# Redesigning a minibinder for a universal stress family protein

The target was a universal stress family protein from Desulfovibrionaceae, or possibly one domain of it.

Target sequence: MTLSLAEPGTPGKRLTGRLCEFFIIGPWFALTTAAESKFMERILVGIDASHPFWEALDRALCLGPRIQARVSVLVVFPPNEGQGGEAGQAILRRVESEIAAAATTGATVELFVTEGRFDQAMVSAAGQLKTTLLVAAATGRDEQGGERETENLGRILAGVDCRVELVSPKRRLEPKKDGL

Starting minibinder: QPPKKPLLSLIISEYDFNPKRFAKLSKNLVALADKTNYELILKIDPKLDPKIAKEITEILAQARKDHN

Backbone model:
């Protein structure tokens, strides 16, 4: 089965940074050719570029070394918008920065970028990467995006066989001048 | 060989807790887990305020009861 990793209209957009130079869809795209892995677990975490949830990425990157897992990060851009403008680049830069930081703690991370529907991309990637643990958001804030979170999760759970961890939003610390 | 549901783990740590939002989330997750044949479990950081942890547990328990 073929991943829809790139829509025909997104030519040449590529990740920058040293970790992103190892962004390879091909070897993992072959799915059954990951011959022998020293990793006991294979974590998949997705970033919906339209509604990024960074706590899930942080959890996956932190958990990877603890359970000797390879971490696959899939960034999914909305269809027909390509790689996004400045907002999309900011997401990719933050993902690259967090991956670089995790590498200092021994994490083994792969980064994939695609366009399409978030739920379909996650299900397809989980199957092709032989994911053993999928990490996703449970914010309960569907009111802001309609029922998007619930619908995505429902389709993901229906399509994957692996266990799933849902990460809740962290309580914001006492604000200071910057409020960020 | 016993039948086994995959686990759907809800991780709560330093949680930005809102009881109404969590009640809706719990209702949705219980329904989704049943529909997809997942076992929904709750994992709460032991450092979380015990009063909040109790309320979270009670809200999820009520959602399970209401679903059945």
């Amino acid at each position: 089965m073929t991943l829809s990793l790139a829509e025909p209209g997104t030519p040449g957009k590529r990740l920058t940074g040293r970790l992103c130079e190892f962004f390879i869809i091909g070897p993992w795209f072959a799915l059954t050719t990951a011959a022998e892995s020293k990793f006991m677990e294979r974590i998949l975490v997705g970033i919906d570029a339209s509604h990024p949830f960074w706590e899930a990425l942080d959890r996956a990157l932190c958990l990877g070394p603890r359970i000797q897992a390879r971490v696959s990060v899939l960034v999914v851009f909305p269809p027909n918008e390509g790689q996004g403008g400045e907002a999309g680049q900011a997401i990719l830069r933050r993902v690259e920065s967090e991956i670089a930081a995790a590498a200092t703690t021994g994490a083994t991370v792969e980064l994939f970028v695609t366009e399409g529907r978030f739920d379909q991309a996650m299900v397809s990637a989980a199957g092709q990467l032989k994911t053993t643990l999928l990490v996703a958001a449970a914010t309960g804030r569907d009111e802001q995006g309609g029922e998007r979170e619930t619908e995505n999760l429902g389709r993901i759970l229906a399509g994957v066989d692996c266990r799933v961890e849902l990460v809740s939003p962290k309580r914001r610390l006492e604000p200071k001048k910057d409020g960020l | 060989q016993p039948p086994k549901k995959p686990l759907l783990s809800l991780i709560i740590s330093e949680y930005d807790f809102n009881p109404k939002r969590f009640a809706k989330l719990s209702k949705n997750l219980v329904a989704l887990a049943d529909k997809t044949n997942y076992e929904l479990i709750l994992k709460i950081d032991p450092k979380l305020d015990p009063k909040i942890a109790k309320e979270i547990t009670e809200i999820l328990a009520q959602a399970r009861k209401d679903h059945n």

All structures here were modelled, so every effect on binding is a prediction rather than a measurement.

Trial 1. The predicted effect of the binder change Tyr38Phe was an increase in binding. Tyr38, on the binder's second strand, had rested against the target's Leu157 and Val164 and hydrogen-bonded to the backbone of Cys162. Phenylalanine gave up that bond but kept both hydrophobic contacts. Burying a hydroxyl means stripping it of water, and the bond may not have repaid that cost. This design became the running best.

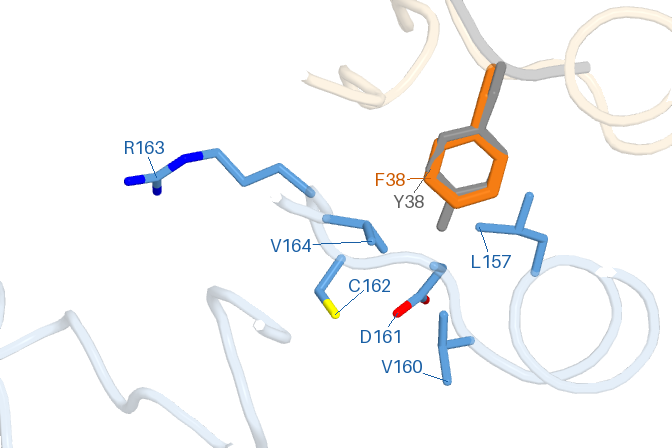
Tyr38Phe beside the target's Leu157, Cys162 and Val164, with the old side chain in gray, the new one in orange and target residues in blue. Dashes in these pictures mark polar contacts in a single prediction; some don't hold up in repeat predictions, and the text doesn't count them.

Trial 2. With Leu25Ala introduced, the predicted affinity for the target fell. From the binder's first helix, Leu25 had reached the target's Ala138 and Gly140, whereas alanine only grazed Thr139. The binder's Arg21 also lost touch with Gly140, and its Asp16 lost a backbone hydrogen bond to the target's Pro169. A methyl group was probably too short to support this side of the interface, and Leu25 stayed.

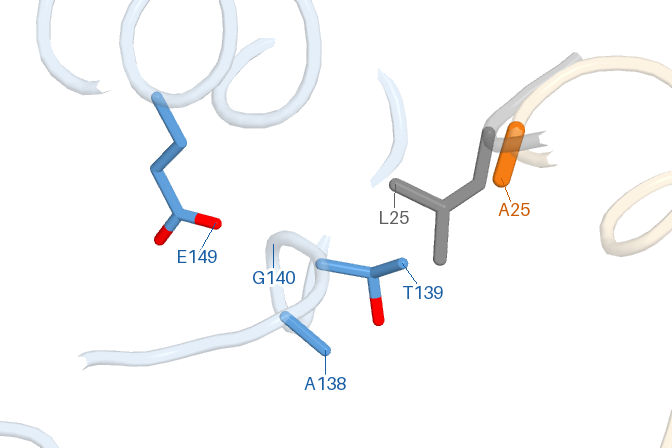
Leu25Ala with the target's Ala138, Thr139 and Gly140.

Trial 3. Following Ile12Thr, the modelled complex was much less stable. Ile12, in the loop after the binder's first strand, had only brushed the target's Ser168, and threonine made no lasting contact. Elsewhere, the binder's Glu14 came away from the target's Lys170, while its Lys43 gained a salt bridge to the target's Glu165. These small shifts did not explain so large a loss. The change was dropped.

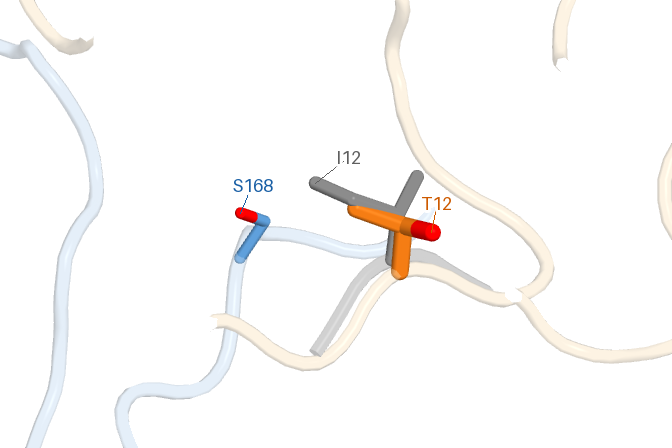
Ile12Thr with the target's Ser168.

Trial 4. After Glu14Asp, the expected affinity was higher. In the same binder loop, Glu14 had lain against the target's Lys170 and formed a backbone hydrogen bond with Arg171. Aspartate kept the bond and traded the Lys170 contact for a salt bridge to Arg171, so the shorter side chain may have placed its negative charge more usefully. Asp14 joined Phe38 in the running best.

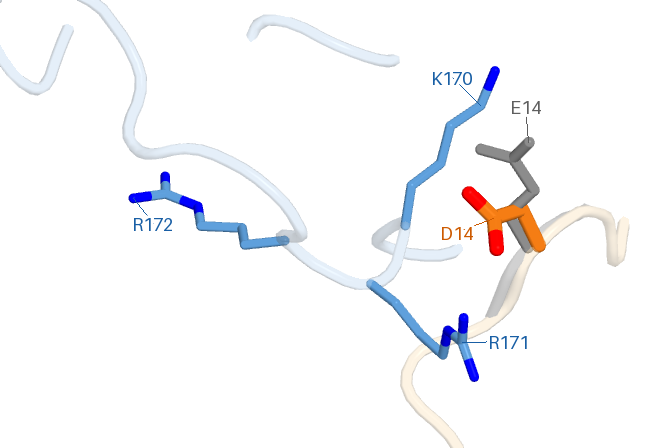
Glu14Asp with the target's Lys170, Arg171 and Arg172.

Trial 5. For Leu8Phe, the computed result was a large decrease in binding. Leu8, on the binder's first strand, had nestled among the target's Leu157, Val164 and Leu166. The variant could not be placed reliably on the target, so there were no new contacts to compare. A rigid aromatic ring may have been too bulky for that hydrophobic patch, and the change was discarded.

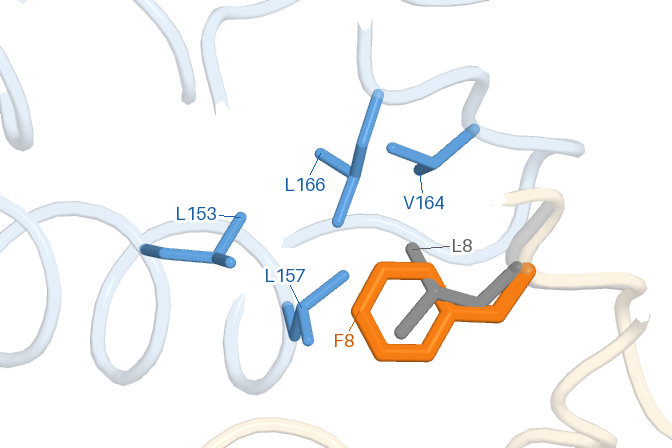
Leu8Phe, with the variant laid onto the earlier design's pose, beside the target's Leu153, Leu157, Val164 and Leu166.

Trial 6. With Leu8Thr in place, the predicted affinity fell sharply. Threonine still touched the target's Val164 and Leu166 but no longer reached Leu157, and the binder's Arg21 lost its contacts with the target's Gly140 and Arg141. A small, partly polar side chain was probably a poor filler for the space leucine had occupied. The running best was unchanged.

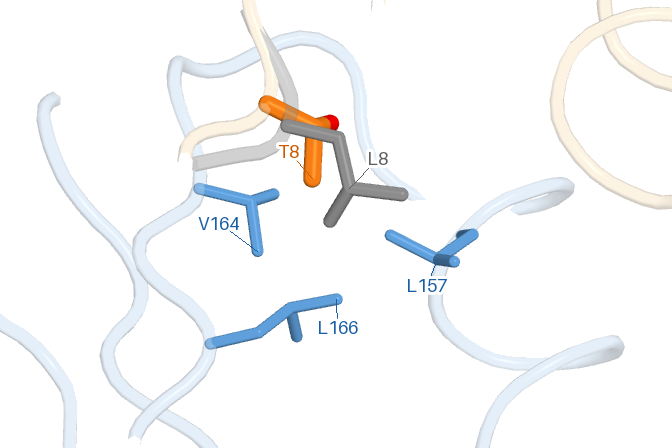
Leu8Thr with the target's Leu157, Val164 and Leu166.

Trial 7. Following Leu8Thr and Ser9Leu together, the modelled complex was more stable. Thr8 now lay against the target's Glu165 and made the backbone hydrogen bonds to Val164 and Leu166 that had belonged to Ser9, while Leu9 only skimmed Ala138 and Leu166. The binder's strand had apparently slid by one residue along the target's. Binder Leu7 took over the patch of Leu157, Val164 and Leu166, and Leu10 inherited the backbone bonds of Ile11. The binder's Lys5 gained contacts with the target's Val160 and Asp161, and its Pro6 with Arg163.

Since Leu8Thr alone had fared badly, Ser9Leu made the difference in that setting, although it was never tried by itself. The new register plausibly spared threonine from filling the hydrophobic patch. Both changes entered the running best.

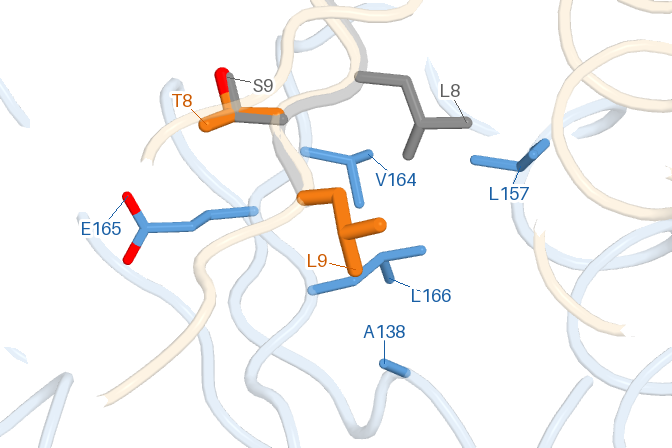
Leu8Thr and Ser9Leu with the target's Ala138, Leu157, Val164, Glu165 and Leu166.

Trial 8. After Leu10Ala, the expected affinity was about the same. Leu10, on the binder's first strand, had touched the target's Arg59 and Glu165 and hydrogen-bonded through its backbone to Leu166 and Ser168. Alanine lost only the Arg59 contact, and the binder's Lys43 picked up a salt bridge to Glu165. The backbone seemed to matter more here than the side chain. Without a gain, the running best kept Leu10.

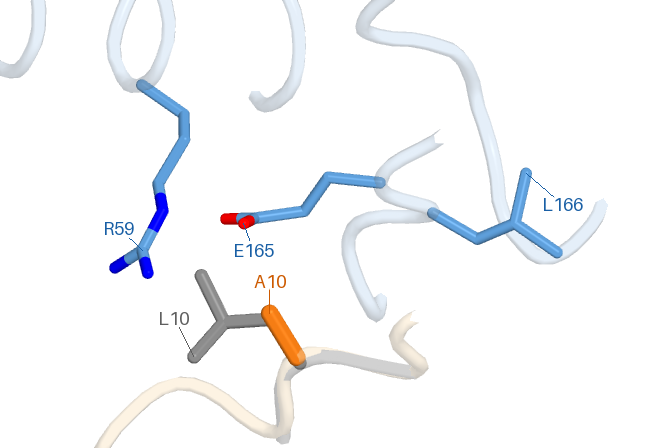
Leu10Ala with the target's Arg59, Glu165 and Leu166.

Trial 9. The predicted effect of Ile12Gly on binding was essentially nil. In the shifted register, the binder's Ile12 had leaned on the target's Ser168 and Lys170 and made a backbone hydrogen bond to Ser168. Glycine preserved only the bond. New contacts elsewhere, including a salt bridge from the binder's Asp16 to the target's Arg141, may have offset the lost packing. Ile12 was retained.

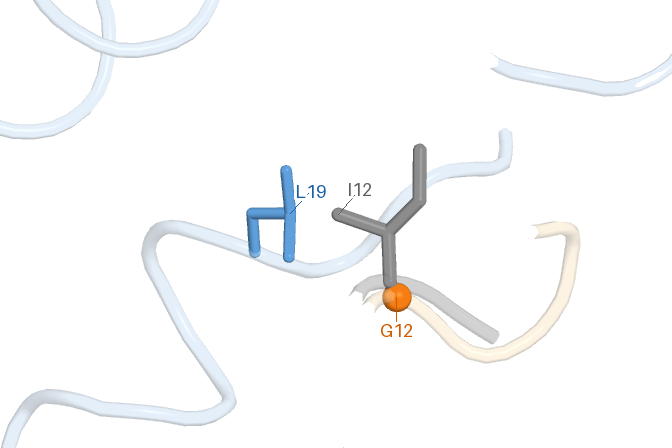
Ile12Gly, with the old binder laid onto the new pose, and the target's Leu19.

Trial 10. With Thr8Ile and Leu10Asn introduced, the computed affinity held steady. Ile8 reproduced threonine's backbone bonds to the target's Val164 and Leu166 and its contact with Glu165. Asn10 kept its own backbone bonds, left the target's Arg59 and added a hydrogen bond to Glu165. Strand pairing relies on backbone atoms, which may be why both swaps were tolerated together. Neither was carried forward.

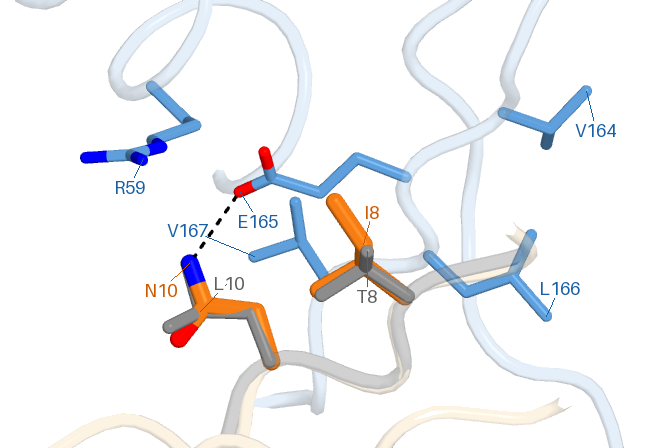
Thr8Ile and Leu10Asn with the target's Arg59, Val164, Glu165, Leu166 and Val167.

Trial 11. Following Ile12Leu and Arg21Lys, the modelled complex was about equally stable. Leu12 held the backbone bond to the target's Ser168 but lost isoleucine's packing against Ser168 and Lys170. On the binder's first helix, Lys21 formed a salt bridge with the target's Glu143, which arginine had simply touched. The effects could have been minor or could have cancelled, and the running best stood.

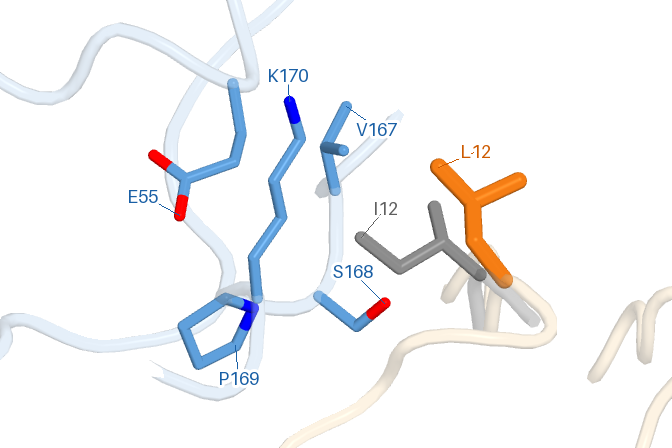
Ile12Leu with the target's Glu55, Ser168 and Lys170.

Trial 12. After Lys5Val and Tyr15Gln, the predicted affinity was far lower. The binder's Lys5 had hydrogen-bonded to the backbone of the target's Val160 and touched Asp161, whereas valine sat against Cys162 and Arg163. In the binder's loop, Tyr15 had covered the target's Ser168 and Pro169 and made a backbone hydrogen bond to Arg171. Glutamine merely grazed Lys170 and Arg171, and the neighbouring Asp14 and Asp16 lost their backbone bonds to the target. Removing the ring may have loosened the loop, but neither change could be blamed individually. Both were dropped.

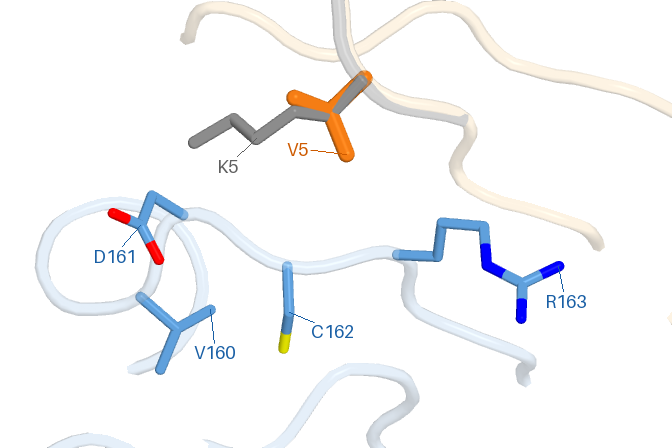
Lys5Val with the target's Val160, Asp161, Cys162 and Arg163.

Trial 13. For Leu25Phe, the computed binding showed no real difference. The binder's Leu25 had touched the target's Ala138, and phenylalanine reached Gly140 as well. Together with the earlier alanine result, this suggested that the position needed some hydrophobic bulk but gained little beyond leucine. The running best kept Leu25.

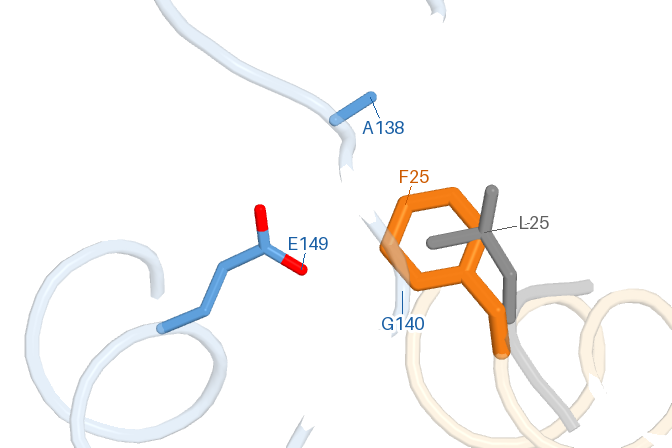
Leu25Phe with the target's Ala138, Gly140 and Glu149.

Trial 14. With Leu10Asp introduced, the expected affinity stayed level. Aspartate retained leucine's backbone bonds to the target's Leu166 and Ser168 and formed a salt bridge with Arg59, but it also sat close to the negatively charged Glu165. Attraction and repulsion may have balanced. Like alanine and asparagine here, it was tolerated but not adopted.

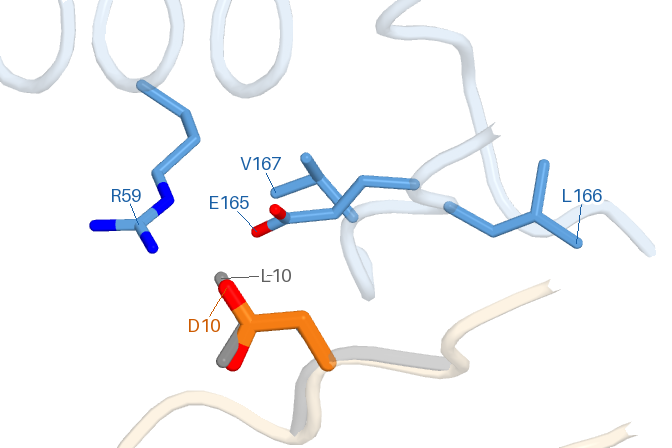
Leu10Asp with the target's Arg59, Glu165 and Leu166.

Trial 15. Following Ile12Trp and Asp16Gln, the modelled complex was far less stable. Trp12 spread over the target's Arg59, Val167 and Lys170 and added a hydrogen bond to the backbone of Ser168. Gln16 still touched the target's Arg171 but lacked aspartate's backbone bond to Pro169, and the binder's Tyr15 lost its bond to Arg171. The bulky ring, the lost negative charge or both may have unsettled the loop. Neither change was kept.

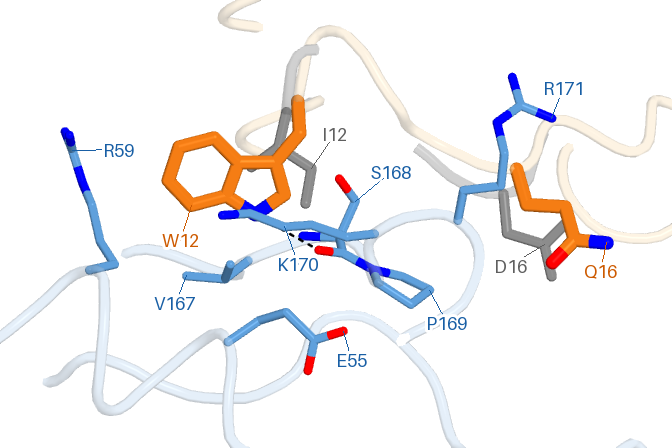
Ile12Trp and Asp16Gln with the target's Arg59, Val167, Ser168, Pro169, Lys170 and Arg171.

The best design overall came from trial 7 and carried Leu8Thr, Ser9Leu, Glu14Asp and Tyr38Phe. It was predicted to bind far better than the starting design, and its interface was modelled with confidence.

Final sequence: QPPKKPLTLLIISDYDFNPKRFAKLSKNLVALADKTNFELILKIDPKLDPKIAKEITEILAQARKDHN

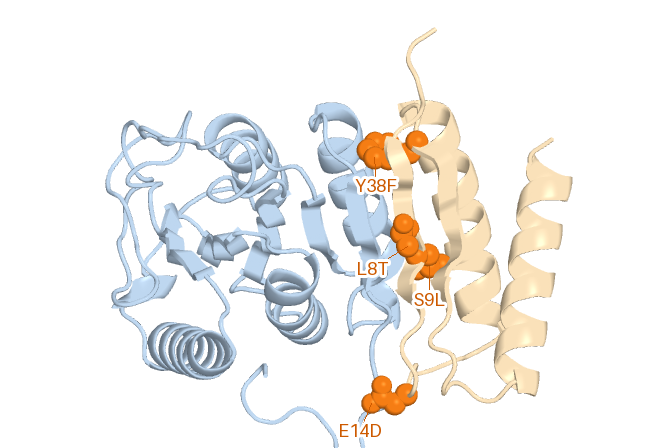
The final complex, with the target in pale blue, the binder in pale orange and side chains that differ from the start as orange spheres.

For this target, the predictions favored a binder strand paired with the target's Val164 to Ser168, through the backbone of binder positions 6, 8 and 10. Positions 8 and 10 accepted varied side chains in the final register, which arose when Thr8 and Leu9 came together. The target's patch of Leu157, Val164 and Leu166 favored a leucine, finally Leu7, with Phe38 alongside. Phenylalanine or threonine in place of the leucine facing that patch fared badly.

On the binder's helix, the models favored leucine or phenylalanine over alanine at position 25. Asn28, Leu29, Leu32 and Thr36 also lined the interface, but were never varied. In the loop, aspartate was preferred to glutamate at position 14, though its salt bridge did not persist in the final model. Lys5, Ile12, Tyr15 and Asp16 looked safest left alone, since large predicted losses followed threonine at position 12 in the original register and the paired changes that broke the loop's backbone bonds to the target's Pro169 and Arg171.